How can a small protein settle onto a surface that mixes arginines and histidines with leucines and alanines? Charged groups are costly to take out of water without a partner, while hydrocarbon favors being covered. That was the problem posed by this site on an HTH marR-type domain-containing protein from Actinomycetes. All structures and effects on binding here were computed, and none was tested experimentally.

The target sequence was: MAEPNETPWLNDDEQRMWREWLHLDAELLATLNREMQAEAGLSNPDYQVLAVLSESPEGRVRISDLAASLQWERSRVSHHVARMEKRELVSRLECPDDGRGAFVRITGTGQTAIERAAPGHVRAVRRLVFDALTPEEVARLGEIFHRLRSRIGLSAE

The 72-residue starting minibinder was: MRIPYAEKQLKEFFKSIGKEKEADEFIKKLHDFFGDDDLRNVSWEKVLKFAKKNLGGLTEDQIYDVMDILKQ

A model of the two together, with the target as the first chain:
């Protein structure tokens, strides 16, 4: 079939929304990371790892499951966990049975660190995002983001 | 992160370690090698290899701090 030469360019409103999305993504994450480092001495990647571990039933997850939860490449997880282990925030637990099923567990130091960081992080998220939104806008954005994520998942089929 | 959006964070990081002048050179090398691509879509190992090759004056921990900026 002959291909059309027409590119479905974004209109002005769509272009503006897309640009705002790209800027928001970059600027919000940079701001949260800067504030968390200053207040708690943790990077946002540190916090993300600790949050996943602290929410797990036994404070531990496999490296592969951690990578899936964070949507990181396994090599990135392995490097970051090693750095956090040197700072005593987590520990690696080797699984003798399969040799490749290493777990990562939050330590007491890691638990204390995230407990100290979480209130300031929540206040920052509230100040930077939710204080600027009505409850109706929050509900609409949640629905919109869920719909977009579902569409992305369907395109992978 | 797309390189133009990462430039401010990179400059702030290099300033914080006393290497502010090296930031512009590294940013130029990033643009030359990767263009304006979103580095989240480039493999971790490829970006890490580039960073290690081009940031020889930084400690390994500092290189990983740069990686956190580039992959964010």
């Amino acid at each position: 079939m002959a291909e059309p030469n027409e590119t479905p360019w974004l209109n002005d409103d769509e272009q503006r929304m897309w640009r705002e999305w790209l800027h928001l993504d970059a600027e919000l994450l940079a701001t949260l990371n800067r504030e968390m480092q200053a207040e708690a001495g943790l990077s946002n990647p540190d916090y993300q790892v600790l949050a996943v571990l602290s929410e797990s039933p036994e404070g531990r997850v496999r490296i592969s499951d951690l990578a899936a939860s964070l949507q990181w490449e396994r090599s990135r997880v392995s490097h970051h966990v090693a750095r956090m282990e040197k700072r005593e925030l987590v520990s690696r637990l080797e699984c003798p049975d399969d040799g490749r099923g290493a777990f990562v567990r939050i330590t007491g130091t890691g638990q204390t660190a995230i407990e100290r960081a979480a209130p300031g992080h929540v206040r920052a998220v509230r100040r930077l995002v939710f204080d600027a939104l009505t409850p109706e806008e929050v509900a609409r954005l949640g629905e919109i983001f869920h719909r977009l994520r579902s569409r992305i998942g369907l395109s992978a089929e | 992160m797309r390189i133009p959006y990462a430039e401010k964070q990179l400059k702030e990081f290099f300033k914080s370690i006393g290497k502010e002048k090296e930031a512009d050179e590294f940013i130029k090398k990033l643009h030359d090698f990767f263009g304006d691509d979103d580095l989240r879509n480039v493999s971790w190992e490829k970006v890490l290899k580039f960073a290690k090759k081009n940031l020889g004056g930084l400690t390994e921990d500092q290189i990983y701090d740069v990686m956190d900026i580039l992959k964010q």

The binder's helix 1 lay along target L22 to R34, helix 3 met target E73 to H79, and helix 4 reached target P45, R76, H79 and R83. Each variant carried mutations in the binder and was compared with the parent sequence, meaning the best design up to that point.

## Y5K and E12K

With Y5K and E12K on the binder, predicted affinity decreased relative to the parent sequence. In helix 1, Y5 had rested on target L22, H23 and A26, and E12 had formed a salt bridge with target R34. The variant could not be placed reliably. Lysine plausibly made a poor cover for the hydrophobic patch, and a poor neighbor for arginine.

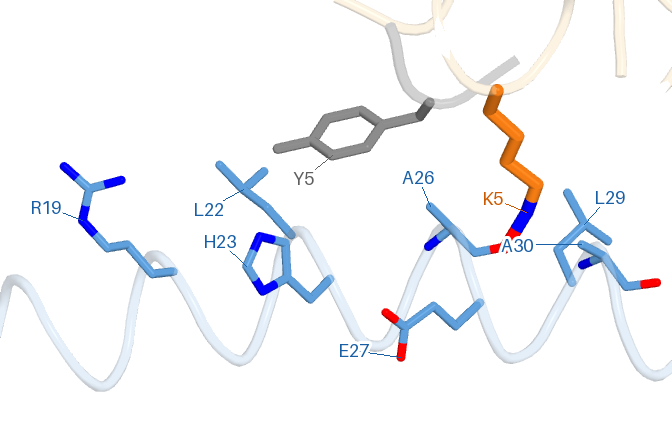
Y5K near target L22, H23 and A26, with the old side chain gray, the new one orange and target residues blue. In every panel, a dashed line is a polar contact in that particular model; the text counts only contacts that most of the models share.

## E45H and D61G

E45H and D61G were evaluated together, and the prediction was strongly unfavorable. E45 in helix 3 had hydrogen-bonded to target S75, and D61 in helix 4 had paired with target R83. No dependable binding geometry emerged. Glycine removed a carboxylate and may also have loosened the helix, though the histidine could have contributed.

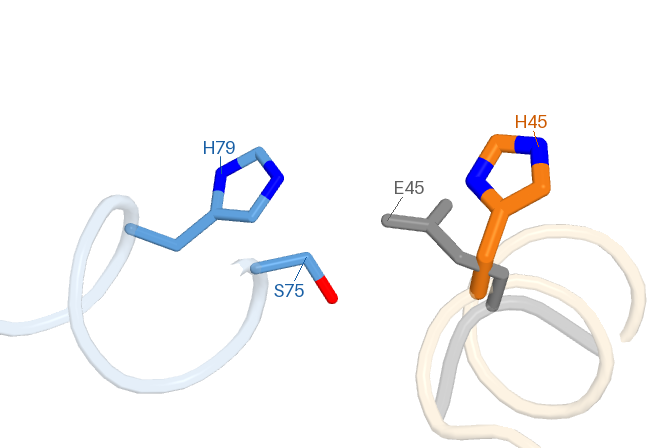
E45H beside target S75 and H79.

## Y5F and E45Q

Once Y5F and E45Q were made, the modelled interaction was about as strong as before, and the parent sequence stayed. F5 covered the same target residues as tyrosine, suggesting that the hydroxyl was dispensable. Q45 only grazed target E73 and S75, and binder R40 lost its salt bridge to target D25, with no evident net cost.

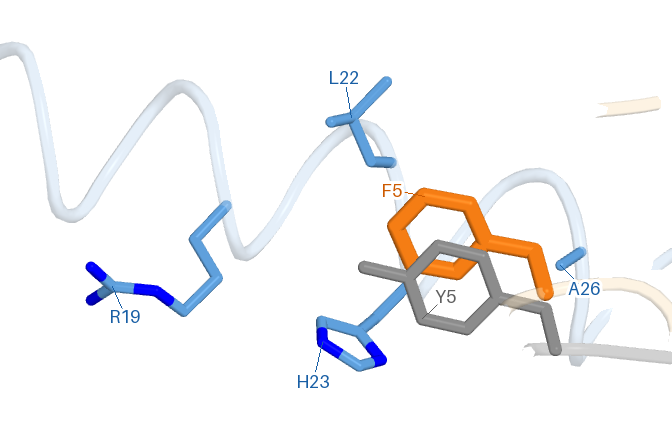
Y5F among target R19, L22, H23 and A26.

## E12A and D61Y

E12A with D61Y appeared, in the model, to impair binding severely. The mutations removed the carboxylates facing target R34 and R83, and the complex had no trustworthy arrangement. No positive charge had been added, so losing those salt bridges may have been enough, although tyrosine's bulk was another possibility.

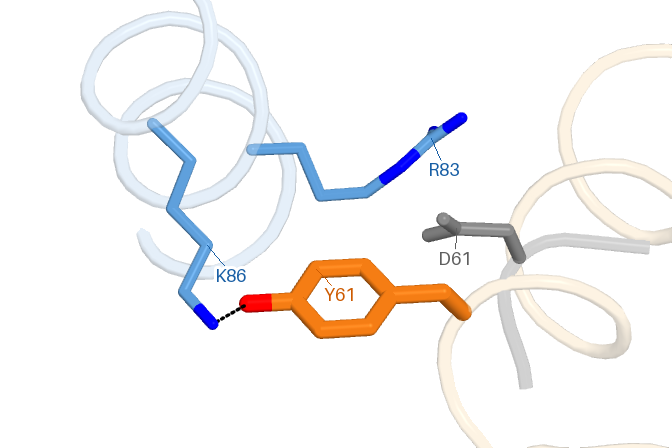
D61Y near target R83 and K86.

## S43K and K71F

The S43K and K71F variant, modelled with the target, was seemingly a stronger binder, and it became the parent sequence. Binder loop position 43 merely brushed target E73 before and after, as position 71 in helix 4 did target R76. Meanwhile, the binder lost Y5's contact with target A26, R40's salt bridge to D25 and E45's hydrogen bond to S75. The contacts did not explain the gain.

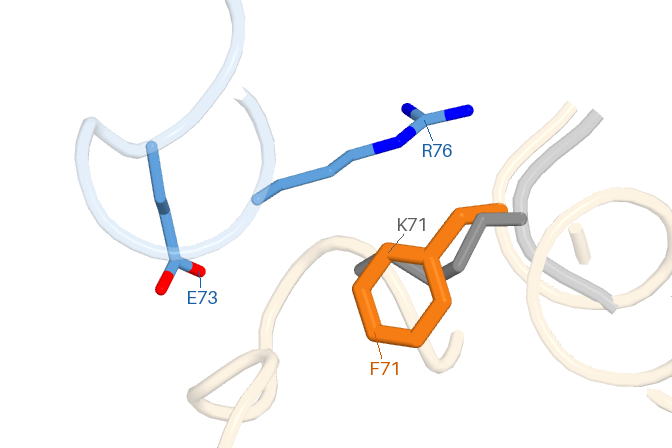
K71F near target E73 and R76.

## Y5F and W44Y

With Y5F and W44Y, computed affinity increased, and both were carried forward. Y5 had by now been resting on target L22 alone, whereas F5 covered H23 and A26 too. In helix 3, Y44 kept tryptophan's backbone hydrogen bond to target E73 and its packing against R76 and H79, but left S75. Binder L48 also came against target H79. The smaller ring may have allowed a closer fit, though neither mutation was tested alone.

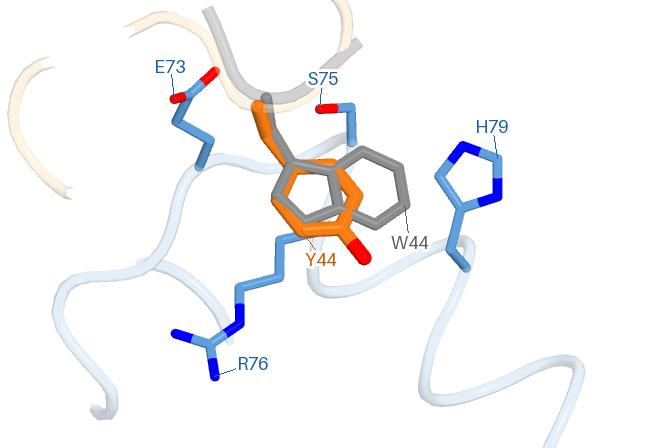
W44Y among target E73, S75, R76 and H79.

## E12K and D68T

For E12K with D68T, the computed verdict was strongly unfavorable. K12 gave up the salt bridge to target R34 and found no lasting partner. D68 in helix 4 had lain against target P45 and paired with R83, while threonine only skimmed S43 and P45. Binder M1 and Q9 also left target A26 and A30. New binder contacts with target S75 apparently could not offset these losses.

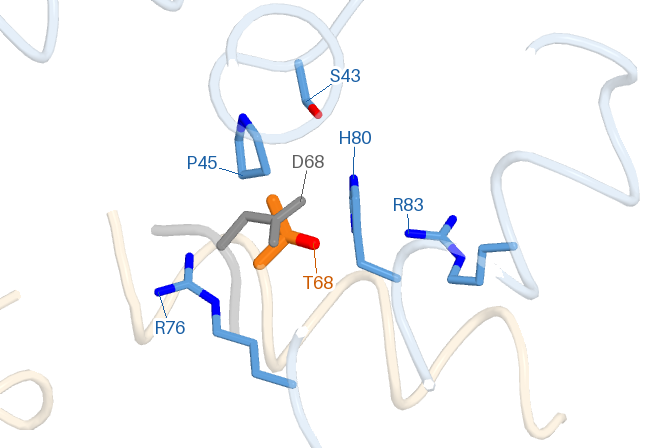
D68T near target S43, P45, R76 and R83.

## Q9E, Y64D and D65E

Once Q9E, Y64D and D65E were made, the predicted interaction was undermined. E9 in helix 1 still touched target A30. In helix 4, D64 kept tyrosine's hydrogen bond to target H79 and its contacts with H79 and R83, even adding a salt bridge to R83. But E65 lost aspartate's bridge to that arginine and only grazed target Q37. Acid placement, or the missing ring, seemed to matter more than added negative charge.

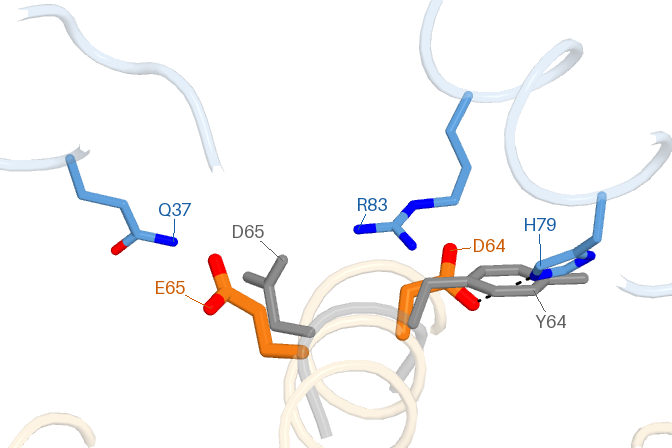
Y64D and D65E with target Q37, H79 and R83.

## E45M and D61G

E45M with D61G appeared to weaken predicted binding greatly. M45 lay against target S75 and H79 but could not make the hydrogen bond that E45 now made to H79. G61 scarcely reached target R83, and the salt bridge was gone. Each mutation removed a polar interaction, so their costs could not be separated.

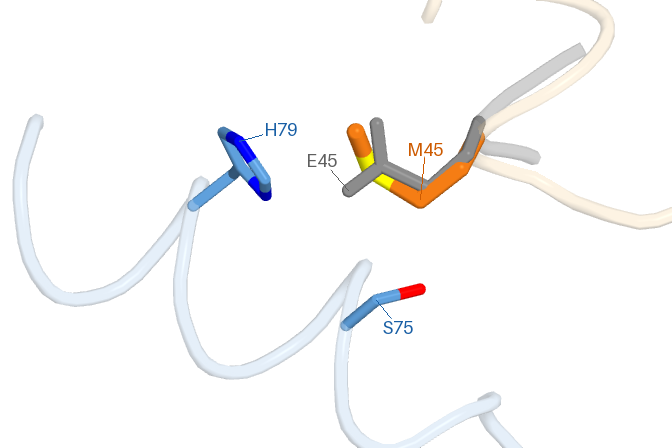
E45M beside target S75 and H79.

## D61W and Q72T

In the modelled complex, the D61W and Q72T variant was seemingly a much weaker binder. W61 spread over target R83 and R87, and at the binder's tail T72 settled on target L29, which glutamine had only brushed. Extra packing apparently could not replace the carboxylate at position 61.

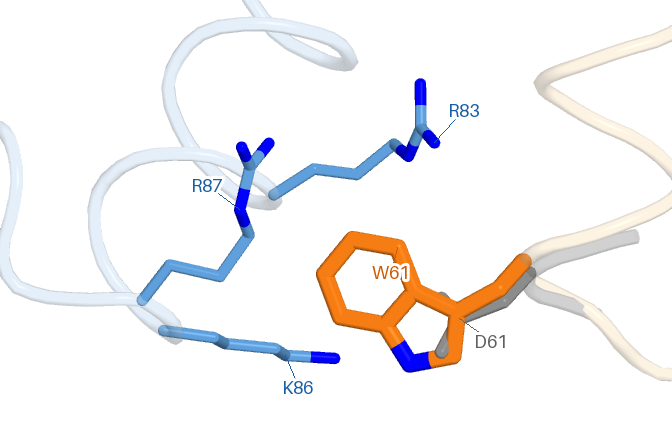
D61W near target R83, K86 and R87.

## F5K, K43D and Y64D

With F5K, K43D and Y64D, predicted affinity fell far below that of the parent sequence. K5 made no persistent contact where the ring had covered target L22, H23 and A26. D43 put a negative charge close to target E73, a likely repulsion. D64 again bridged to target R83, which did not rescue the combination.

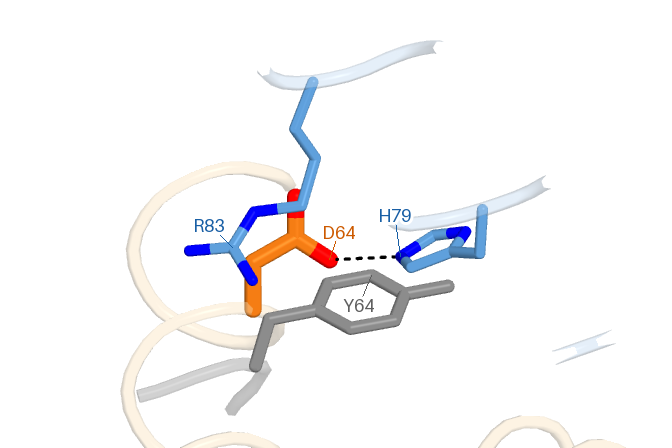
Y64D beside target H79 and R83.

## Q9Y, Y44E and F71D

Q9Y, Y44E and F71D were assessed together, and the prediction was heavily unfavorable. Q9 had touched target A30, Y44 had engaged target E73, R76 and H79, and F71 by now had a backbone hydrogen bond to target R76. The variant's position on the target was uncertain. Trading the ring at 44 for an acid near target E73 was one plausible cause.

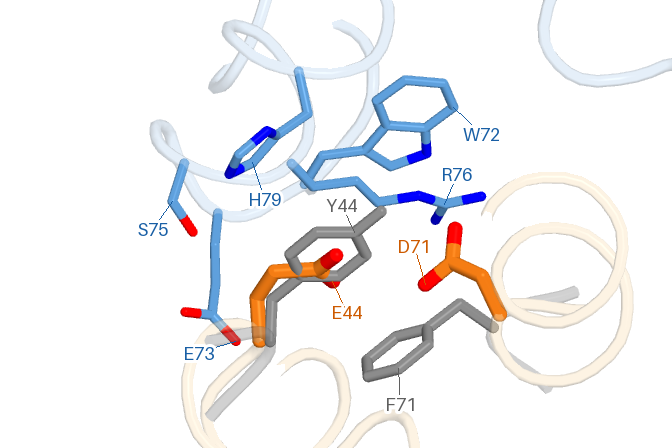
Y44E and F71D overlaid on the parent's pose, with target E73, S75, R76 and H79.

## P4E, K15A and Y64F

Once P4E, K15A and Y64F were made, the modelled interaction was strengthened, giving a new parent sequence. In helix 1, P4 had no stable partner, whereas E4 formed a salt bridge with target R19. Position 15 lacked steady target contact either way. F64 lost the hydrogen bond to target H79 but stayed against H79 and R83, and binder Y44 gained packing on target E73. The new ion pair was an attractive explanation, though it was not isolated.

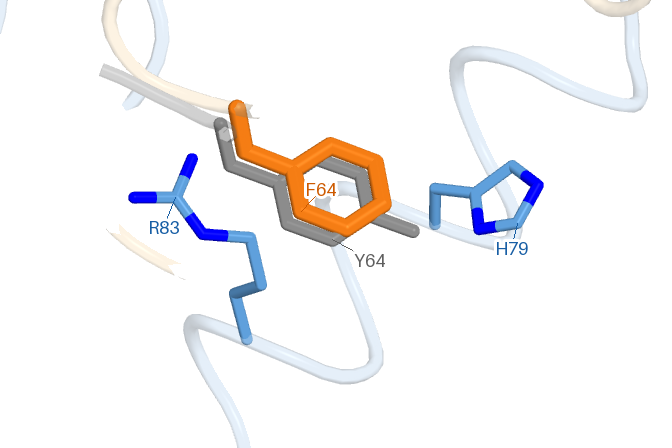
Y64F against target H79 and R83.

## E12I and D68A

E12I with D68A appeared to impair computed binding badly. Neither new side chain held on to the target, so the salt bridges to target R34 and R83 vanished, along with packing on P45. As with the earlier lysine and threonine at these positions, the missing carboxylates were the simplest explanation.

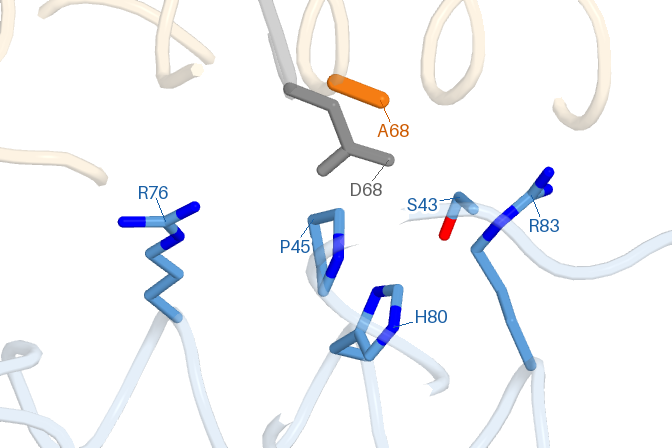
D68A near target P45, R76 and R83.

## F5K and E45K

The F5K and E45K variant was, as modelled, seemingly a far weaker binder. K5 left the hydrophobic patch and just grazed target H23. K45 still touched target S75 but lost the hydrogen bond to H79. Binder M1 also left target A26, and binder E12 lost its bridge to R34, suggesting that the disturbance ran along helix 1.

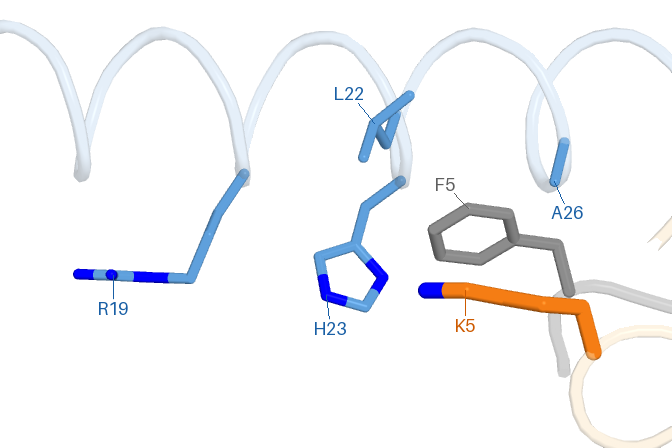
F5K near target R19, L22, H23 and A26.

## E4Y, F64D and F71Q

With E4Y, F64D and F71Q, predicted affinity dropped sharply. Y4 surrendered the salt bridge to target R19 and only brushed H23. D64 hydrogen-bonded to target H79, but binder E45 and L48 lost their contacts with that histidine. Q71 kept the backbone hydrogen bond to target R76 and added packing there. The lost ion pair and the lost ring at 64 were both plausible causes.

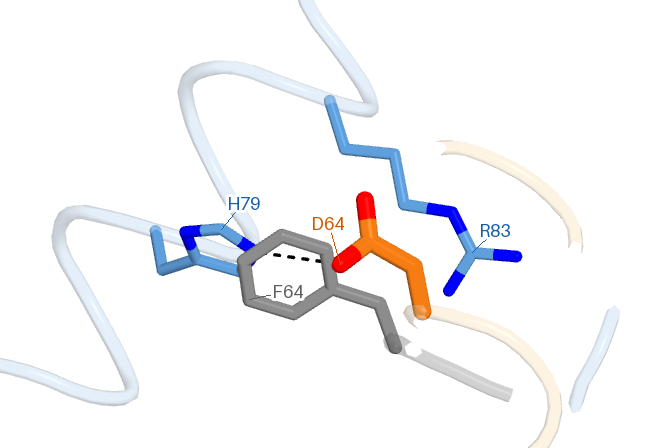
F64D beside target H79 and R83.

## What the predictions favored

The best design carried P4E, Y5F, K15A, S43K, W44Y, Y64F and K71F. It was predicted to bind far better than the starting design, with a confidently modelled interface.

Its sequence was: MRIEFAEKQLKEFFASIGKEKEADEFIKKLHDFFGDDDLRNVKYEKVLKFAKKNLGGLTEDQIFDVMDILFQ

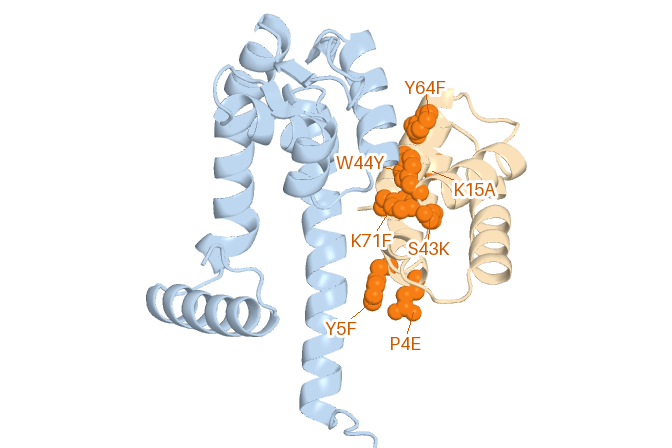
The final complex, with the target pale blue, the binder pale orange and side chains that differ from the start as orange spheres.

Because mutations always came in groups, each position's role remained an inference. The predictions favored binder acids matched to particular target arginines: E4 to R19, E12 to R34, and D61, D65 and D68 to R83. Every variant that replaced E12, D61 or D68 fared worse.

They also favored aromatic rings, with F5 over target L22, H23 and A26, Y44 against E73, R76 and H79, and F64 against H79 and R83. Binder E45 and L48 completed the contacts around target H79, although glutamine at 45 had been tolerated early on. K43 and F71 accompanied a gain that remained unexplained.

The changes to avoid, by these predictions, were lysine at binder position 5, acids at 43 or 44 near target E73, aspartate in place of the ring at 64, and neutral or positive replacements for the acids facing the target's arginines.